# A minibinder at the surface of a Gemmatimonadota phosphatase

The surface covered by the binder ran from an arginine-rich N-terminal helix, across loops bearing polar and aromatic side chains, to a short helix presenting glutamine and histidine. It belonged to a protein-tyrosine-phosphatase from Gemmatimonadota, and the 72-residue binder met it with two helices and their connecting loop.

Target sequence: MPSSRLHARRRRSAQIRLGSVTPRSILFVCHGNICRSPFAAAALLRSCPPDIASGVKVASAGFIGPDRSAPPNALVAASKFGVDLSTHRSALVTSESLRAADLVVVMSEQQAHNIRARVNASTFVLVLGDLDPKPVNRRTILDPWGQPDAAFDESYDRIDRCVRELVRIISGTH

Starting binder: MDEYLEDLEEEFETEVEEAREEFQRNEEYNAEVERGERYLEDFDHEREYRSFLEFLEAEYLGKLLIYFLFFA

The two are predicted to dock like this:
């Protein structure tokens, strides 16, 4: 039950902070930008009402390996959520892209730590897993790369849950 | 038992464990990128991991110190 208290605290904090902003530029970040962050960006656009979607720019980036494609099992898993990653090419996080975003969404606290000095002081850096409506004992959304198909299904299901919460909250602030 | 101290220890231990798992997963992908002759500029993966561990330790010890100075 201690893990349940940690998640509940983090979720409340994230909900409060997110409810106080009206993001117009959202950057999803993960390590390689081929599995998690491109799916999250696409899932957000798929979930957004059209009037909210027209007011928000959404992008994704990673720390390593630009100009790479999503792997085949990511394409299969994403298709189950109505997301098509077949044309995605990975992009590196840059100081410019971080400064341009008013909301940066990461998959782990370690990723947040890595970028915190390069974002504007007013930019909210959100750990996506903190929005998960299910009780969880892991904060990080695990990288499914190199893992069996079930790991992709699990990570994408969790990203989808968290992104739907993100959309719900920011829809209330627009 | 002090619930605050238990929560601090659990947060520290779980964050360290998750960081280690993430580092290992990142190592596997980094090796794939390097086999493809991709460039790793602007990001020292090992240094950032060690920096994060140091950050976690400093925050944990700092919170313990504050607790024992003001609440013990």
């Amino acid at each position: 039950m201690p893990s349940s208290r940690l998640h509940a605290r983090r979720r409340r904090s994230a909900q409060i902070r997110l409810g106080s902003v009206t993001p117009r530029s959202i950057l999803f970040v993960c390590h390689g930008n081929i599995c998690r962050s491109p799916f999250a960006a696409a899932a957000l656009l798929r979930s957004c009402p059209p009037d909210i979607a027209s007011g928000v720019k959404v992008a994704s980036a990673g720390f390593i390996g630009p100009d790479r494609s999503a792997p085949p099992n990511a394409l299969v898993a994403a298709s189950k959520f109505g997301v098509d990653l077949s044309t995605h090419r990975s992009a590196l996080v840059t100081s410019e892209s971080l400064r341009a975003a008013d909301l940066v969404v990461v998959m782990s606290e370690q990723q947040a730590h890595n970028i915190r000095a390069r974002v504007n002081a007013s930019t909210f850096v959100l750990v996506l897993g903190d929005l998960d409506p299910k009780p969880v004992n892991r904060r990080t959304i695990l990288d499914p790369w190199g893992q069996p198909d079930a790991a992709f299904d699990e990570s994408y299901d969790r990203i989808d849950r968290c992104v739907r919460e993100l959309v719900r909250i920011i829809s209330g602030t627009h | 038992m002090d619930e605050y101290l238990e929560d601090l220890e659990e947060e520290f231990e779980t964050e360290v464990e998750e960081a280690r798992e993430e580092f290992q997963r990142n190592e596997e992908y980094n090796a794939e990128v390097e086999r493809g002759e991709r460039y790793l500029e602007d990001f020292d993966h090992e240094r950032e991991y060690r920096s994060f561990l140091e950050f976690l330790e400093a925050e944990y010890l700092g919170k313990l110190l504050i607790y024992f100075l003001f609440f013990a």

Each design was made from, and compared with, the best so far, called the incumbent. All structures and effects described here are computational predictions, untested by experiment.

## The target's N-terminal helix

Glu11→Lys, in the binder's first helix, ranked far lower than the starting design. The glutamate had lain against target Leu6 and formed salt bridges with target Arg9 and Arg10. With lysine, the complex could not be modelled reliably, plausibly because repulsion had replaced attraction.

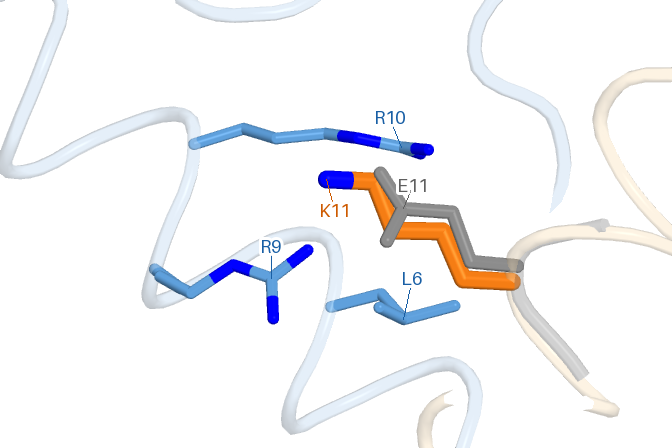
Glu11→Lys laid onto the incumbent's pose near target Leu6, Arg9 and Arg10, with the old side chain gray, the new one orange and target residues blue. The close-ups each come from a single predicted structure, whose polar contacts are dashed; a bond that most other predictions lack is treated as absent in the text.

Next door, Glu10→Arg left the ranking essentially unchanged. The glutamate had touched target Pro2, Ser3 and Leu6 and hydrogen-bonded to Ser3. Arginine found no lasting partner, and binder Glu11 and Glu15 each lost a salt bridge. The original contacts at position 10 thus seemed dispensable, and the swap was not kept.

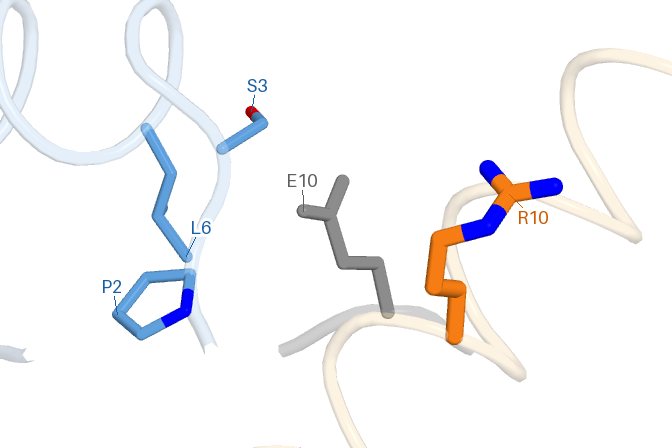
Glu10→Arg beside target Pro2, Ser3 and Leu6.

Glu11→Arg was computed to be strongly unfavorable. As with lysine, no dependable binding arrangement emerged. Both basic replacements pointed to the same inference: a position facing target Arg9 and Arg10 was poorly suited to positive charge.

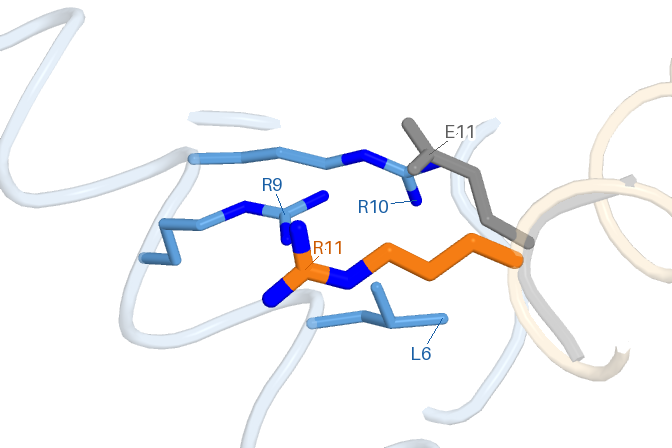
Glu11→Arg laid onto the incumbent's pose near target Leu6, Arg9 and Arg10.

## The central polar surface and its aromatic border

Further along the first helix, Glu22→Pro ranked far lower. The glutamate had hydrogen-bonded to target Ser108, Gln110 and Gln111, whereas the variant could not be placed with confidence. Proline cannot make those side-chain bonds and also tends to disrupt helices, so either effect could have been responsible.

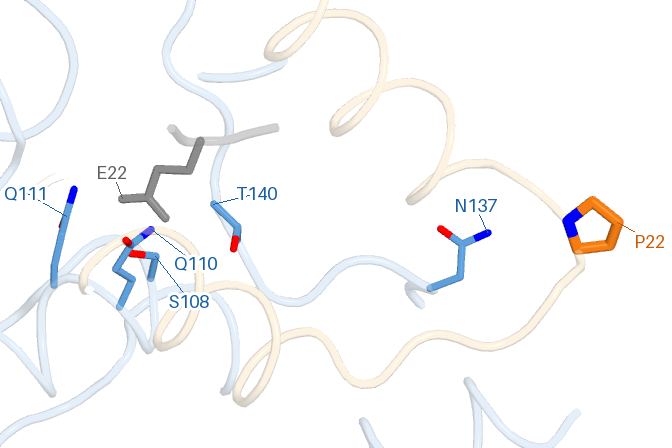
Glu22→Pro laid onto the incumbent's pose near target Ser108, Gln110 and Gln111.

Arg25→Ser, a turn later, also ranked far below the incumbent. Arginine had reached across to hydrogen-bond with the backbone of target Asp143 and rest against Gln147. The variant's placement was uncertain, perhaps because serine was too short to span that gap.

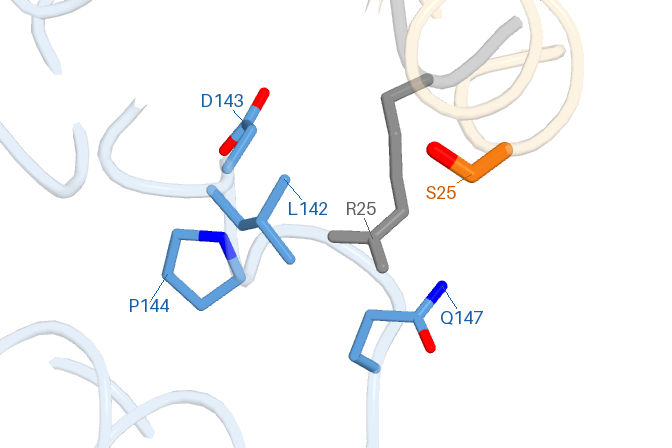
Arg25→Ser near target Asp143 and Gln147.

In the second helix, His45→Thr was computed to be highly unfavorable. The histidine had only grazed target His31, yet the variant yielded no reliable complex. So slight a contact did not explain the loss, although a β-branched threonine might have unsettled the binder's own helix.

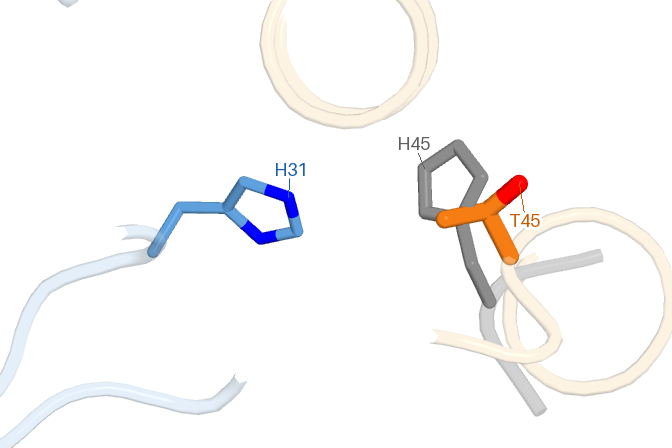
His45→Thr laid onto the incumbent's pose near target His31.

With Phe43→His, in the binder's loop, the design ranked much lower. Phenylalanine had nestled against target Phe63 and Ile64, while histidine merely brushed Phe63. Binder Glu48 gained a hydrogen bond to target Asn114, but several contacts along the first helix disappeared. The smaller, more polar ring was probably a poor match for this hydrophobic patch.

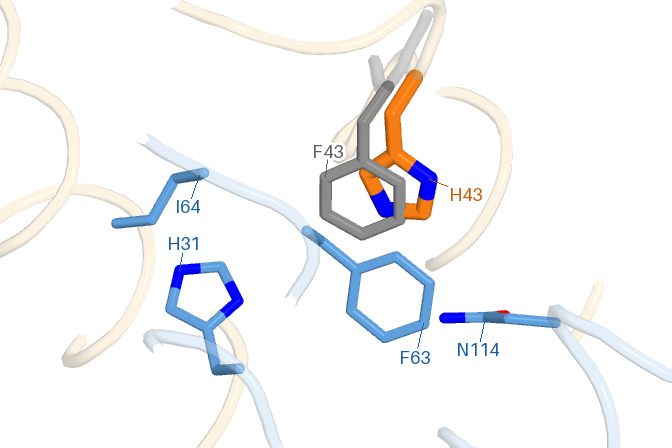
Phe43→His beside target Phe63 and Ile64.

Back in the first helix, Glu18→Asn ranked lower. Glutamate had lain along target Arg138 and Arg139, hydrogen-bonding to the backbone of Arg139 and to both backbone and side chain of Thr140. The shorter, neutral asparagine scarcely reached this loop, and binder Glu15 and Glu22 also lost polar contacts. Length, charge or both appeared to matter, and the starting design remained the incumbent.

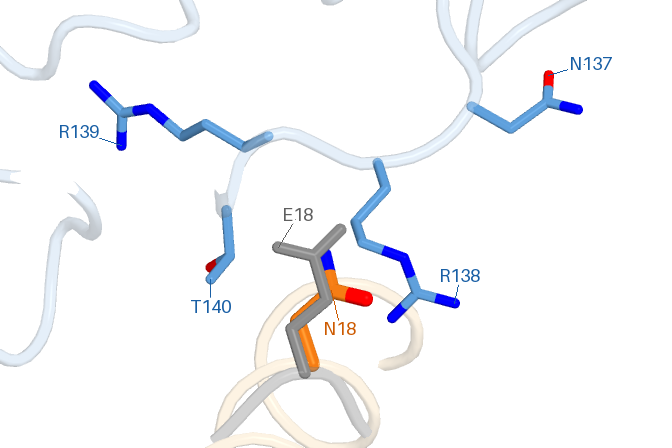
Glu18→Asn beside target Arg138, Arg139 and Thr140.

## The two flanks: target Pro2 and the Phe63 loop

Glu10→Tyr was computed to be favorable and became the incumbent. Tyrosine gave up the hydrogen bonds to target Ser3 but stayed against Pro2, Ser3 and Leu6. Binder Glu6 now engaged target Pro2 and Arg5, and binder Tyr39 met target Ile64. An aromatic ring may have covered this largely nonpolar spot better than either charged side chain.

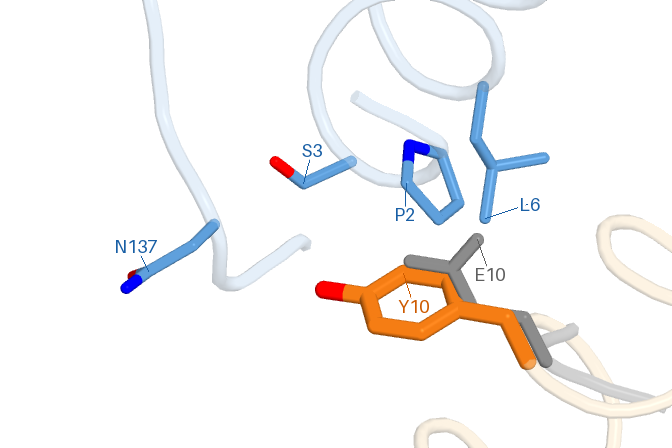
Glu10→Tyr beside target Pro2, Ser3 and Leu6.

In the binder's loop, Leu40→Ser ranked higher and was carried forward. Serine preserved the main-chain hydrogen bond with target Phe63 and the contacts with Phe63 and Val93, losing the one with Arg118. Meanwhile, binder Glu37 approached target Gly65, and binder Glu41 hydrogen-bonded to target Ser95. A smaller side chain possibly let the loop settle more comfortably.

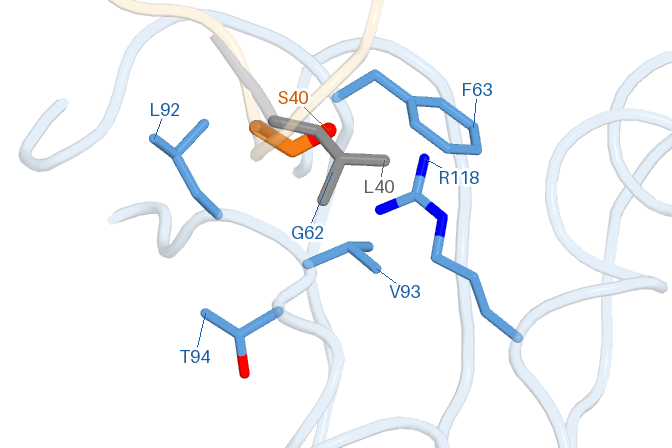
Leu40→Ser near target Phe63, Val93 and Arg118.

Glu32→Ala, near the end of the first helix, ranked higher and was also retained. Glutamate had paired with target Arg68 in the starting design, but in the incumbent it only leaned on Trp145, a contact that alanine kept. Binder Glu37 gained a salt bridge with Arg68, while binder Asn30 lost touch with target Ile64. Exchanging an unpaired charge for a small, helix-favoring residue may have accounted for the gain.

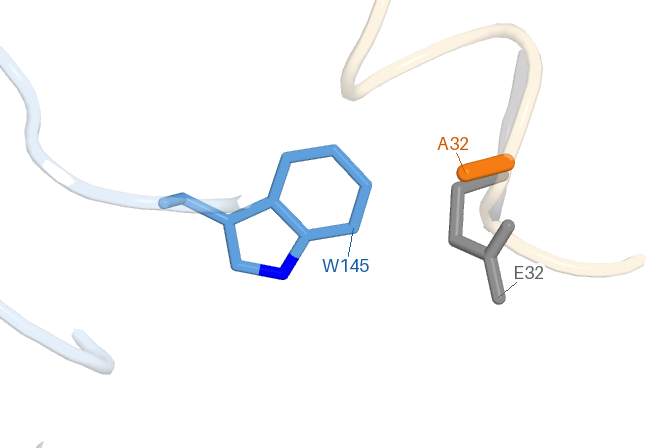
Glu32→Ala beside target Trp145.

## Around target Trp145 and Ile64

The ranking hardly moved with Glu28→Gln, which was set aside. The first-helix glutamate had skimmed target Trp145, and glutamine skimmed both Trp145 and Gln147. A few contacts shifted elsewhere, but charge seemed to matter little at this peripheral position.

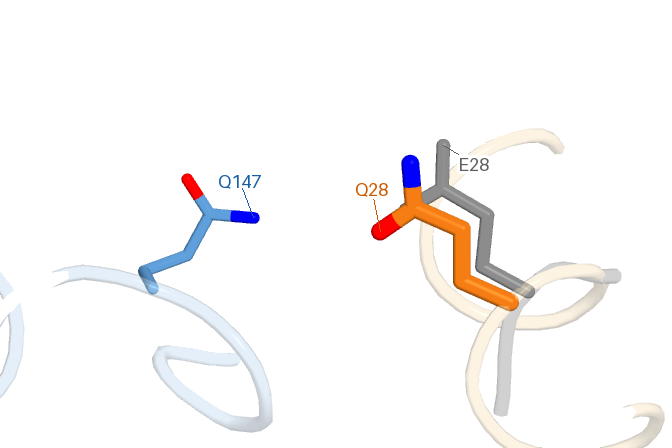
Glu28→Gln near target Gln147.

Glu37→Ala in the loop and Phe55→Tyr in the second helix together ranked higher, giving a new incumbent. Alanine kept contact with target Ile64 but surrendered Gly65 and the salt bridge with Arg68. Tyrosine lay against target His113, as phenylalanine had. Binder Asn30 and Val33 gained contact with Ile64, and binder Phe43 with target His31, although hydrogen bonds to target Val93 and Gln110 were lost. Closer nonpolar contact may have compensated, but neither swap could be credited alone.

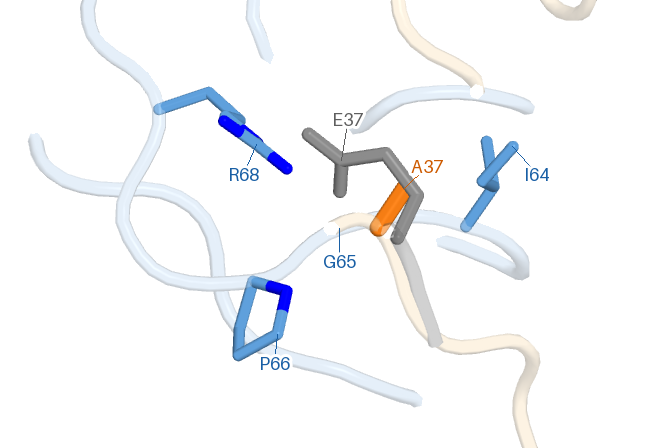
Glu37→Ala near target Ile64, Gly65 and Arg68.

Arg25→Trp ranked level with the incumbent and was not adopted. Tryptophan lacked arginine's hydrogen bond to the target Asp143 backbone but spread across Asp143, Trp145 and Gln147. Taken with the serine result, this suggested that the position needed reach or bulk more than positive charge.

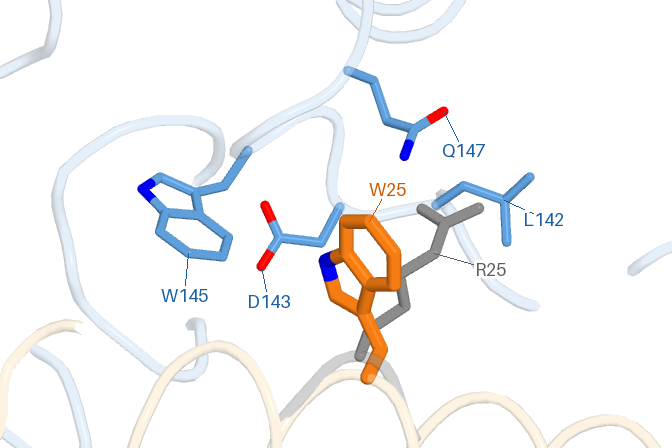
Arg25→Trp beside target Asp143, Trp145 and Gln147.

## The margins near target Arg118 and Arg5

Glu41→Tyr, in the loop, was computed to be roughly neutral. The backbone hydrogen bond from this position to target Arg118 gave way to ring contacts with Phe63 and Arg118 and a hydrogen bond to Asn114. Binder Ser40 and Asp42 gained polar contacts too. The richer set of contacts brought no evident advantage, and the incumbent stood.

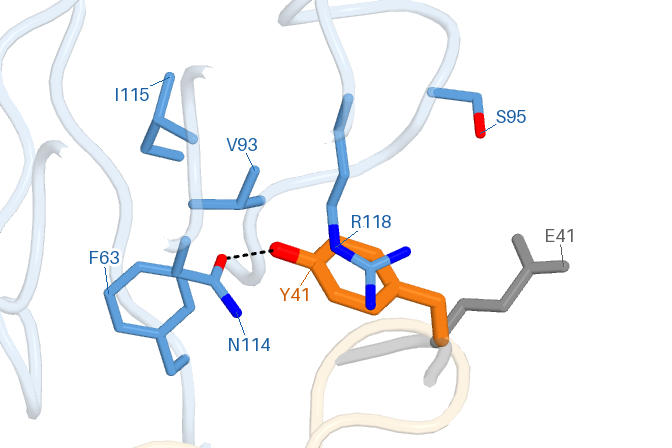
Glu41→Tyr near target Phe63, Asn114 and Arg118.

Asp7→Leu in the first helix, combined with Arg35→Lys in the loop, made little difference to the ranking, and neither was kept. Position 7 traded a salt bridge with target Arg5 for nonpolar contact with Pro2 and Leu6, while binder Glu3 stopped resting against Arg5. Lysine, like the arginine before it, remained at the fringe of target Arg68. The gains and losses may have balanced, though the two swaps were not separated.

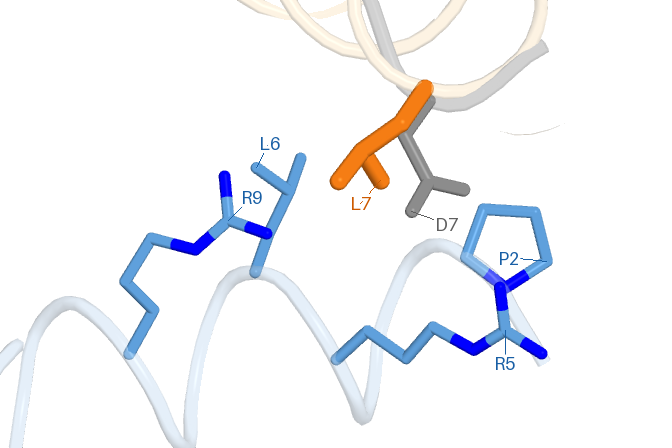
Asp7→Leu near target Pro2, Arg5 and Leu6.

## The interface as a whole

The best design carried Glu10→Tyr, Glu32→Ala, Glu37→Ala, Leu40→Ser and Phe55→Tyr. It ranked far higher than the starting design, and its interface was predicted with confidence.

Final binder: MDEYLEDLEYEFETEVEEAREEFQRNEEYNAAVERGARYSEDFDHEREYRSFLEYLEAEYLGKLLIYFLFFA

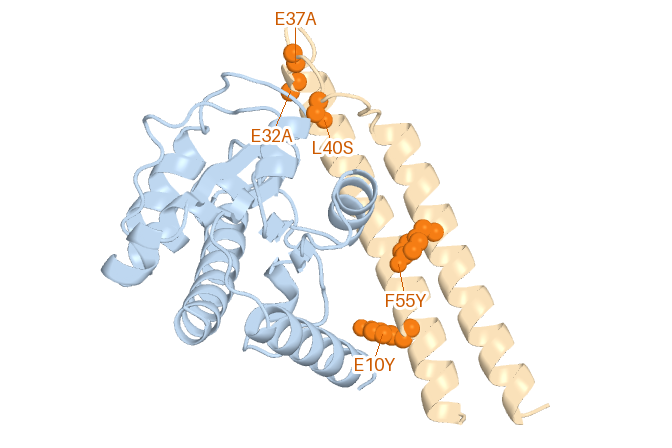
The final complex, with the target pale blue, the binder pale orange and side chains that differ from the start as orange spheres.

The predictions favored a first helix that offered glutamates to the target's basic and polar surface: binder Glu11 toward target Arg10, Glu18 toward the Arg138–Thr140 loop, and Glu22 toward Ser108, Gln110 and Gln111. They also favored a large side chain, arginine or tryptophan, at binder position 25, phenylalanine at 43 against target Phe63, and tyrosine at 10 over target Pro2 and Leu6. Binder Tyr29, lying against target Ile34 and Trp145, and Phe52, against target His113, contributed further aromatic contacts but were never varied.

Near the binder's loop, the predictions preferred small residues: alanine at 32, serine at 40 and, as a pair, alanine at 37 with tyrosine at 55 in the second helix. They argued against positive charge at 11, asparagine at 18, proline at 22, serine at 25, histidine at 43 and threonine at 45. Additional contacts at the margins did not by themselves raise a design's rank.